# Reviewing nanobody changes against an ArnR1-like winged helix-turn-helix protein

A tyrosine in a loop just past a helix was the only aromatic residue on an otherwise largely polar stretch of the target, an ArnR1-like winged helix-turn-helix domain-containing protein from Sulfolobaceae. The binder was a 124-residue nanobody, numbered sequentially along its chain, with binding loops CDR1, CDR2 and CDR3. All structures, and the effect of each change on binding, were computed rather than measured.

Target sequence: MLSELKEKILSIINSYNRPVLFKDIKDQLNISTDALKRELNDLIKEGLIKKEKGRYALTEAGKKSLQR

Starting nanobody: QVKLEESGGGSVQTGGSLRLTCAASGRTRGILNQGWFRQAPGKEREFVSGIGRFNGKTGYADSVKGRFTISRDNAKNTVDLQMNSLKPEDTAIYYCAAAGGVAFFGRAEAYGYWGQGTQVTVSS

Here is the predicted structure of the unmutated complex.
Amino acid sequence: MLSELKEKILSIINSYNRPVLFKDIKDQLNISTDALKRELNDLIKEGLIKKEKGRYALTEAGKKSLQR
Amino acid sequence: QVKLEESGGGSVQTGGSLRLTCAASGRTRGILNQGWFRQAPGKEREFVSGIGRFNGKTGYADSVKGRFTISRDNAKNTVDLQMNSLKPEDTAIYYCAAAGGVAFFGRAEAYGYWGQGTQVTVSS
Repeated sequence: MLSELKEKILSIINSYNRPVLFKDIKDQLNISTDALKRELNDLIKEGLIKKEKGRYALTEAGKKSLQR
Repeated sequence: QVKLEESGGGSVQTGGSLRLTCAASGRTRGILNQGWFRQAPGKEREFVSGIGRFNGKTGYADSVKGRFTISRDNAKNTVDLQMNSLKPEDTAIYYCAAAGGVAFFGRAEAYGYWGQGTQVTVSS
């Protein structure tokens, strides 16, 4: 269902008490900029995260997916 | 919540070695960084070492570089601190700590979860 990498990204976003920048996520991973951009776009299309003013946050669906 | 349990403390002679282990359980999905702090009697708690859960980046206090090694076992959900060439000044209670996102490993205030601590005593 959800890949290990996508689960890591959701966990990273969840760990902050604020909307996060791309760099905040990338600094926690050992992947390329292009790979992270692709994963974030996929997560947006899946409705699990949202992007506003250059920052990422979990949607309610994203938060729920971490509780499975 | 998150529970952290330290083990591996004890007494050794100068020059000896100990390996501390921190086991994390509970809702660990929000943990991004784990680390070790220590507190000697009458002193403030100080940073020892830290490690990033997903990126594996490590940090060390200058006083322990080259002697201590932090590692993470993702399968066991444990963080270890291998302490070699121990000195009497390493005597302290060692605390395991965990946090979400932090800018630097060494800021104790950024860590929201703490173990109960384990005593390390290094005799001359």

Each variant was built on the running best and compared with it, beginning with this nanobody.

## L to I at position 32

Carrying L to I at position 32, the binder was predicted to attach far more firmly. The starting design had no reliable placement on the target, whereas I32 in CDR1 settled against target S11, I12, S15 and Q28. Isoleucine has the same size as leucine but branches closer to the backbone, so the gain probably came from shape. This variant became the running best.

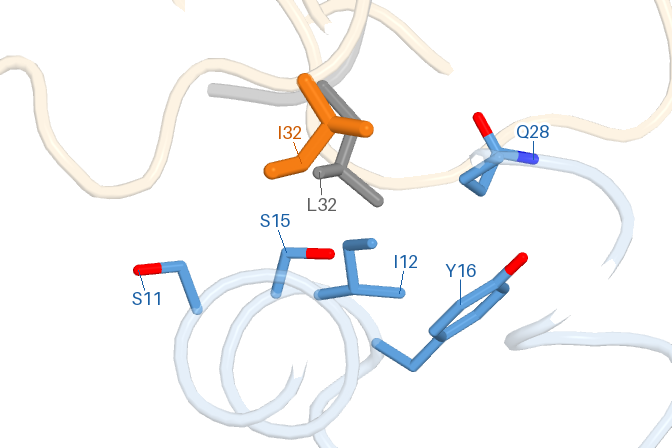
L to I at position 32, with the old side chain gray, the new one orange, and target S11, I12, S15, Y16 and Q28 blue. Here and below, any dashes link polar atoms that lie close in one sampled model; the description keeps to bonds found in a majority of the models.

## R to L at position 29 and G to L at position 30

The variant with leucine at both positions probably bound worse, according to the prediction. Binder R29 had rested on target L66 and hydrogen-bonded to its backbone; the replacement instead bonded to target S11 through its own backbone. Binder L30 only grazed target N14, and binder V102 lost its backbone bond to target Q28. Removing arginine's hydrogen-bond donors may have mattered, but neither change was isolated.

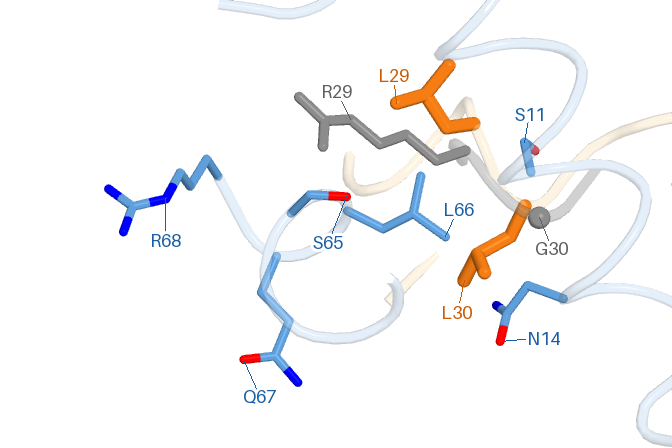
R to L at position 29 and G to L at position 30, near target S11, N14 and L66.

## R to L at position 29 and N to L at position 33

For leucines at positions 29 and 33, the computed verdict was greatly weakened binding. Binder L29 still lay against target L66 but could not bond to its backbone, and L33 gave up asparagine's hydrogen bond to target Q28. Binder I32 also left target S11, and V102 lost its bond to target Q28. Nonpolar side chains seemed poor substitutes for these polar links.

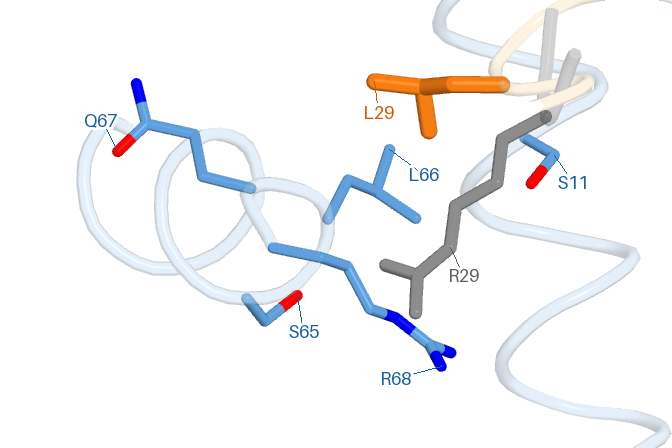
R to L at position 29, with target S11 and S65 through R68.

## I to V at position 32

With I to V at position 32 included, the binder was expected to underperform the running best. Valine kept target I12 and Q28 but no longer reached S11 or S15. It branches like isoleucine and is a carbon shorter, so this single change suggested that reach mattered as well as branching.

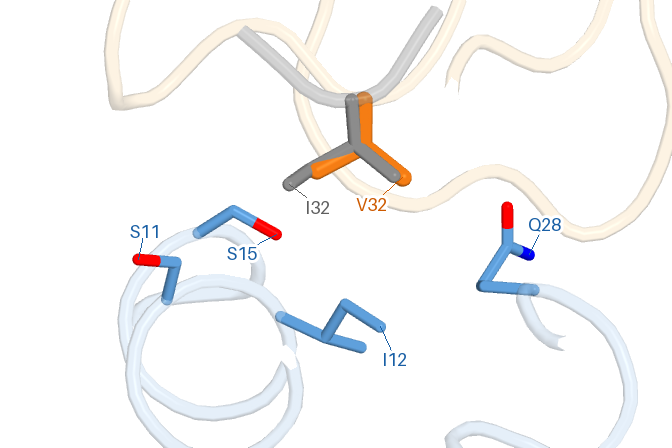
I to V at position 32, among target S11, I12, S15 and Q28.

## G to D at position 100 and G to F at position 101

Consider D100 with F101, which greatly worsened predicted binding. In CDR3, position 100 still only brushed target S15, while position 101 traded a backbone hydrogen bond to S15 for packing on target N17. Binder V102 gained contacts with target S15 and Y16, but I32 lost target S11 and I12, and N33 lost its bond to target Q28. Binder R29 also approached target R68, another positive charge. The new CDR3 arrangement apparently came at CDR1's expense.

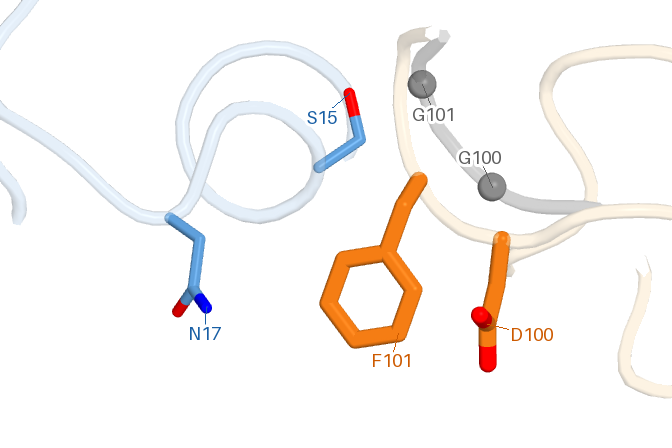
G to F at position 101 and G to D at position 100 by target S15 and N17, with the old binder laid onto the new pose.

## R to L at position 29, G to Q at 100, G to K at 101 and A to E at 108

Carrying these four changes, the binder was predicted to attach less firmly. Binder L29 contacted target S11 and L66 but lacked arginine's bond to the L66 backbone. Q100 and K101 merely skimmed the target, the backbone bond from position 101 was gone, and E108 made no lasting contact. Binder V102 gained target S15 and Y16, yet both it and N33 lost their bonds to target Q28, and I32 slipped off target S11. The losses plausibly outweighed the gains.

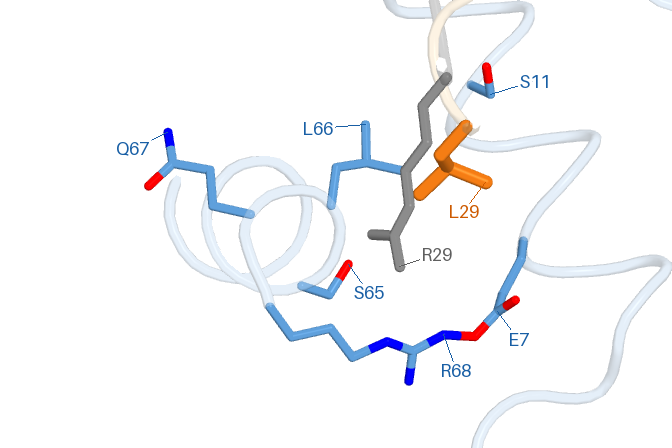
R to L at position 29, with target E7, S11 and S65 through R68.

## N to Y at position 33 and G to Y at position 101

The double tyrosine variant was modelled as binding far worse. Y33 preserved the hydrogen bond to target Q28, while Y101 leaned on target N17 and gave up the backbone bond to S15, as phenylalanine had. Binder V102 exchanged its bond to target Q28 for contacts with S15 and Y16, and I32 lost target S11. A new bond from binder R29 to the target R68 backbone evidently did not compensate.

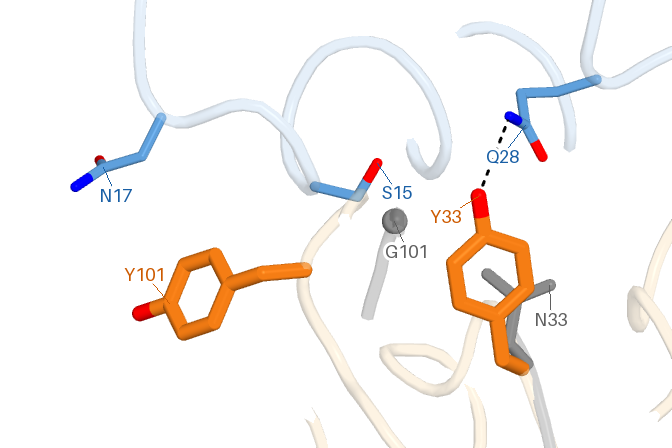
G to Y at position 101 and N to Y at position 33 by target S15, N17 and Q28, with the old binder laid onto the new pose.

## F to Y at position 54 and G to S at position 100

For Y54 with S100, the computed result was much weaker binding. F54 in CDR2 had lain against target K8 and I12, and the variant could not be placed reliably. A hydroxyl may be costly to bury against those hydrocarbon surfaces, although the serine could also have been responsible.

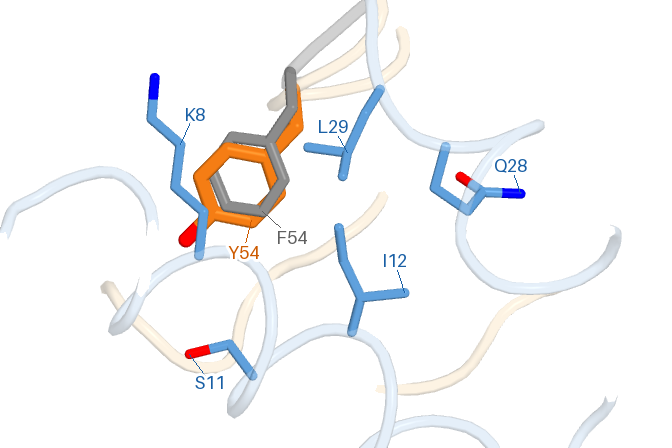
F to Y at position 54, near target K8, S11, I12, Q28 and L29.

## I to A at position 32 and G to R at position 101

As long as A32 and R101 were included, the binder was expected to fall far short of the running best. No dependable pose emerged. Alanine removed most of the side chain that had spanned target S11, I12, S15 and Q28, a likely cost given the valine result. Arginine's separate effect remained unknown.

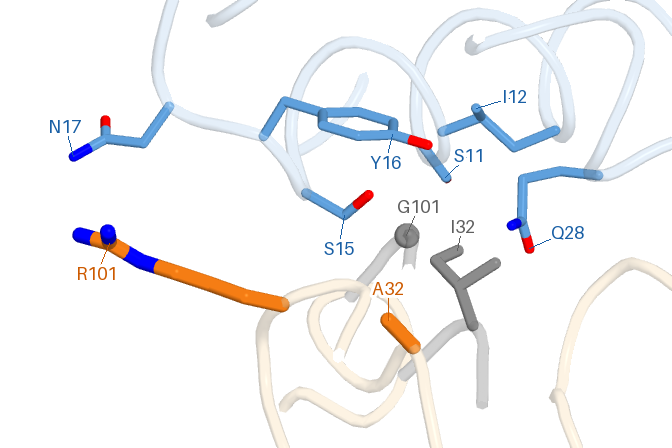
I to A at position 32 and G to R at position 101, near target I12, S15, N17 and Q28.

## G to Y at position 30, I to V at 32, F to L at 54 and G to S at 100

Together, these four changes sharply worsened predicted binding. The pose became uncertain, so there were no new contacts to interpret. Binder I32 and F54 had both covered target I12, and shrinking them together may have undermined that hydrophobic patch.

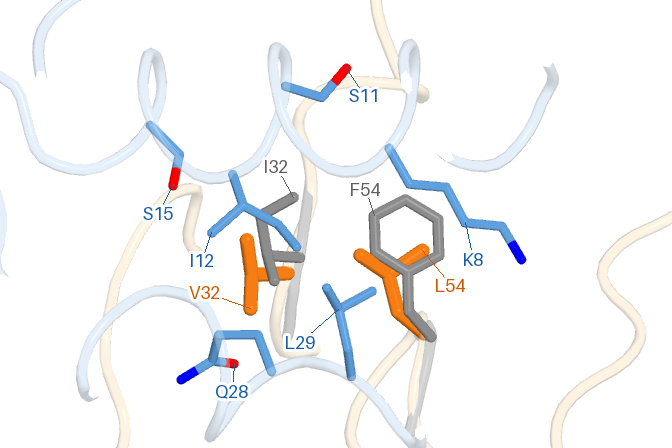
F to L at position 54 and I to V at position 32 near target K8, I12 and Q28, with the variant laid onto the earlier design's pose.

## R to Y at position 27, G to L at 30, G to E at 100 and G to K at 101

Carrying Y27, L30, E100 and K101, the binder was predicted to attach more firmly. Where binder R27 had made no lasting contact, Y27 hydrogen-bonded to the target L66 backbone and lay against R68. Binder L30 packed against target S11 and L66. K101 bonded to the target N14 backbone and rested on S15, which E100 only brushed.

Binder R29 moved its bond from the backbone of target L66 to that of S65 and gained a backbone bond to S11, while V102 paired its backbone with that of target S15. Binder I32 lost target S11, and N33 lost its bond to target Q28. A broader grip on the target's C-terminal end may explain the gain, though no change was isolated, and L30 and K101 had each appeared in poorer variants. All four were carried forward in the new running best.

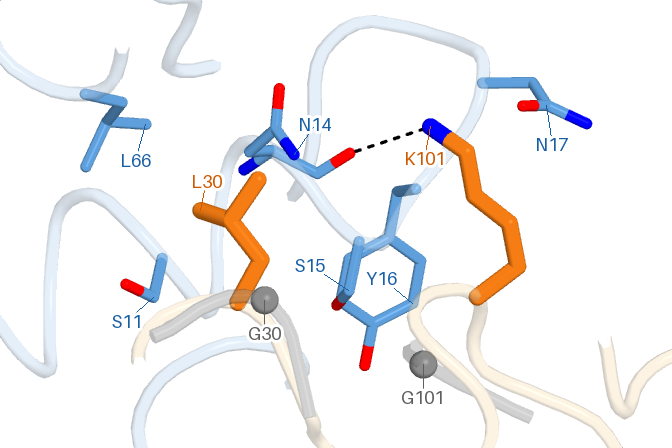
G to K at position 101 and G to L at position 30 by target S11, N14, S15 and L66, with the old binder laid onto the new pose.

## Y to F at position 27 and L to G at position 30

The F27 and G30 variant bound far worse in the prediction. Without the hydroxyl, position 27 lost its bond to target L66 and its packing on R68, while glycine gave up leucine's hold on target S11 and L66. Binder R29 regained its bond to the L66 backbone, but K101 lost its bond to target N14. At least one of the replaced side chains therefore seemed important.

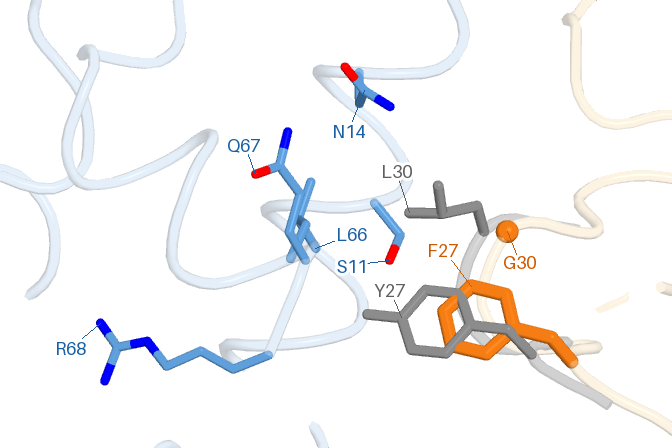
Y to F at position 27 and L to G at position 30, near target S11, L66 and R68.

## Y to M at position 27, F to M at 54, N to Y at 55 and E to L at 100

For this set of changes, the computed call was greatly weakened binding, with no trustworthy pose. Binder N55 had bonded to the target D27 backbone, rested on Q28, and used its own backbone to bond with target Q28 and N30. A bulky tyrosine may have disrupted that close fit, but the rings of binder Y27 and F54 were removed at the same time.

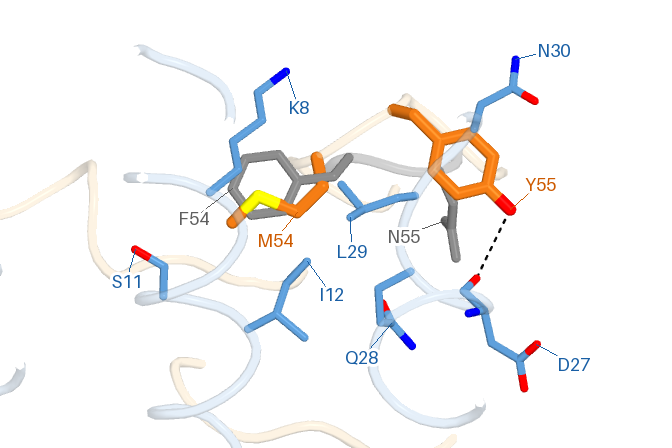
N to Y at position 55 and F to M at position 54, near target K8, I12 and D27 through N30.

## I to T at position 31 and V to M at position 102

With T31 and M102 included, the binder was expected to outbind the running best. M102 kept valine's backbone bond to target S15 and its packing on Y16, and the longer, flexible side chain also lay against S15 and Q28. Binder F54 gained target S11 as L30 lost it, I32 left target Q28, and K101 lost its bond to target N14.

Position 31 had no stable contact before or after, so methionine offered the more visible explanation, although an indirect effect of threonine could not be excluded. Both changes entered the running best.

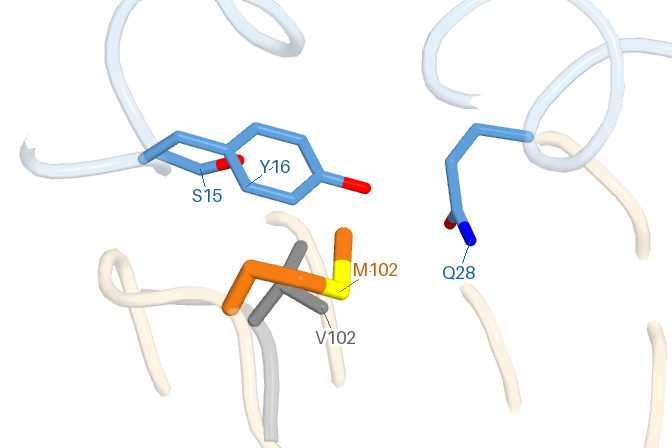
V to M at position 102, with target S15, Y16 and Q28.

## Y to F at position 27 and F to M at position 54

Consider F27 with M54, which made predicted binding far worse. F27 only grazed target L66 and R68, again without tyrosine's hydrogen bond. M54 retained target K8 and I12 but lost S11. The repeated loosening at position 27 suggested that the hydroxyl held the ring in place, though that change was never tested alone.

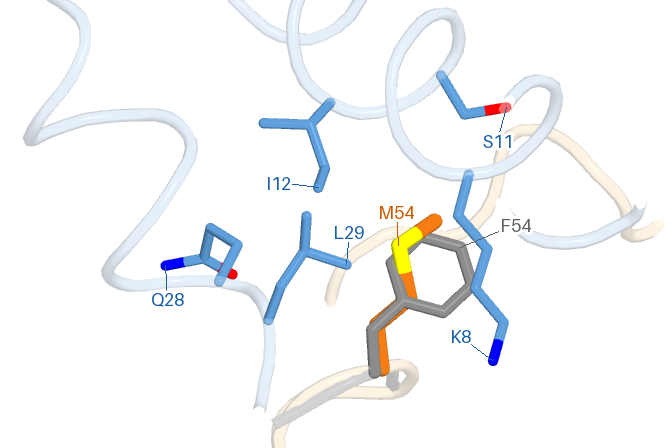
F to M at position 54, near target K8, S11 and I12.

## G to H at position 52 and A to E at position 108

Carrying H52 and E108, the binder was predicted to attach far less firmly. Unlike glycine, H52 touched and hydrogen-bonded to target Q28, but binder N55 lost its backbone pairing with that same residue. Position 108 still made no steady contact. Histidine may have crowded CDR2, displacing a more valuable interaction than it supplied.

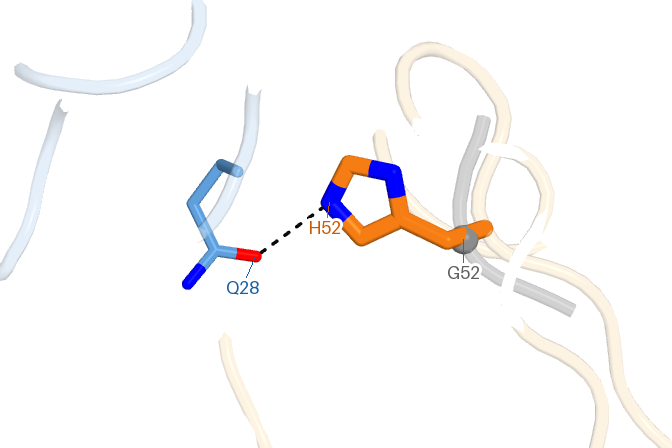
G to H at position 52, beside target Q28.

## R to L at position 29 and G to H at position 52

The variant with these two changes was computed to bind far worse. Binder R29 had by then formed a salt bridge with target E7, bonded to the S65 backbone and rested on L66. Leucine kept only the backbone bond to target S11 and lay against E7 with no charge to complement it. H52 again engaged target Q28 as binder N55 lost its backbone pairing. Renewed contacts from K101 to target N14 and S15 did not appear to offset this.

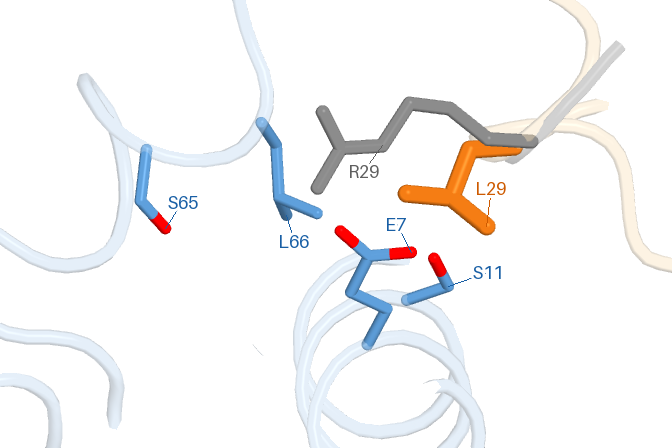
R to L at position 29, with target E7, S11, S65 and L66.

## I to V at position 32 and G to H at position 52

For V32 with H52, the prediction was much weaker binding, and the binder had no reliable placement. I32 had been resting on target I12 and S15. Valine had already proved unfavorable alone, and crowding by histidine near target Q28 may have compounded that, but no contacts were available to confirm it.

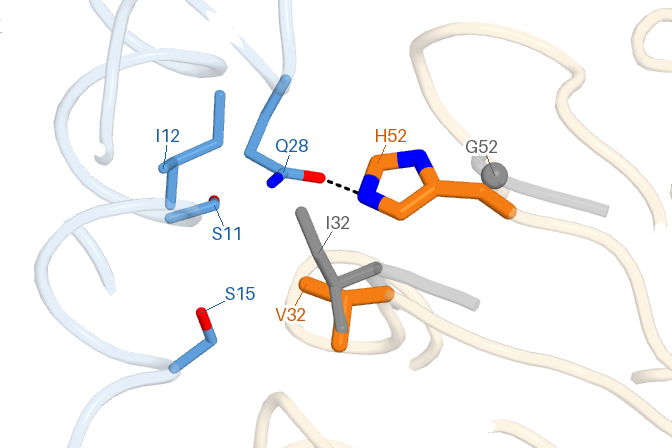
I to V at position 32 and G to H at position 52, near target S11, I12, S15 and Q28.

## Y to F at position 27, L to M at 30, I to Y at 32 and F to H at 54

As long as these four changes were included, the binder was expected to trail the running best by a wide margin. No credible pose remained. Binder Y27 and L30 had held target L66, while I32 and F54 had shared target I12. Altering both patches at once probably removed too much support, and the individual effects could not be separated.

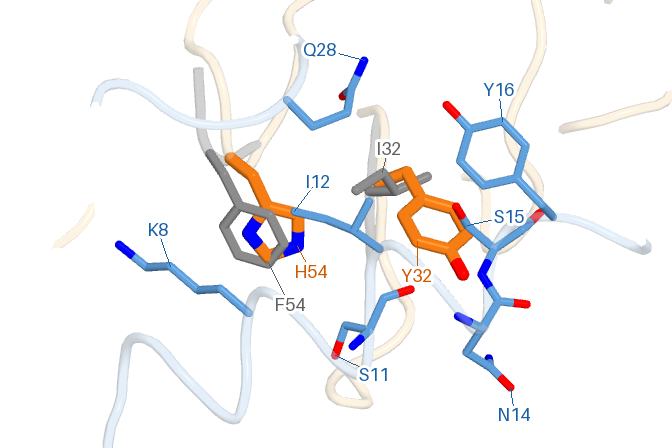
F to H at position 54 and I to Y at position 32 near target K8, I12 and S15, with the variant laid onto the earlier design's pose.

## The resulting design and the target's preferences

The best design overall was the variant that added I to T at position 31 and V to M at position 102. It also carried L to I at position 32, R to Y at 27, G to L at 30, G to E at 100 and G to K at 101. It was predicted to bind far better than the start, with a confidently modelled interface.

Final nanobody: QVKLEESGGGSVQTGGSLRLTCAASGYTRLTINQGWFRQAPGKEREFVSGIGRFNGKTGYADSVKGRFTISRDNAKNTVDLQMNSLKPEDTAIYYCAAAEKMAFFGRAEAYGYWGQGTQVTVSS

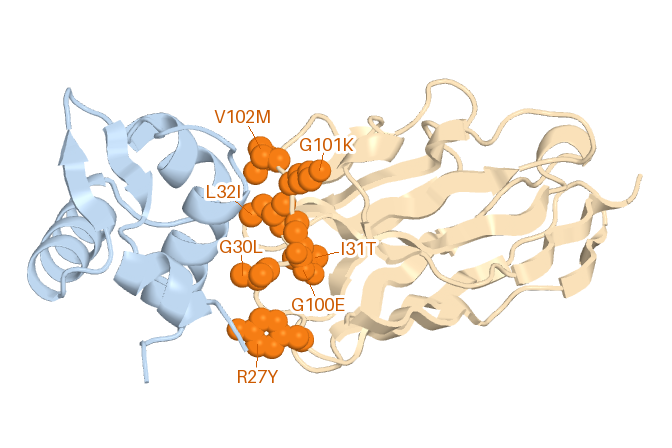
The whole final complex, with the target pale blue, the binder pale orange and side chains that differ from the start as orange spheres.

The predictions favored closely fitted hydrophobic side chains on the target's first helix: binder I32 against I12 and S15, and binder F54 against K8, S11 and I12. Isoleucine had the cleanest evidence, beating both leucine and valine in single changes. Nearby, a long, flexible M102 covered target S15, Y16 and Q28 while its backbone bonded to S15.

Around that core, the favored residues combined packing with hydrogen bonds to the target's backbone. These were binder Y27 at target L66 and R68, binder R29 at target S65 and L66 with a salt bridge to E7, and binder N55 at target D27 and Q28. Binder L30 added nonpolar contact with target L66. The evidence for these positions came from combined changes, and the separate value of T31, E100 and K101 remained unresolved.

The predictions disfavored variants that shortened position 32, replaced F54, removed the hydroxyl at 27, put leucine at 29, put an aromatic ring at 101 or replaced the glycine at 52 with histidine. They favored designs that extended the interface while keeping target I12 covered and the backbone pairing between binder N55 and target Q28 intact.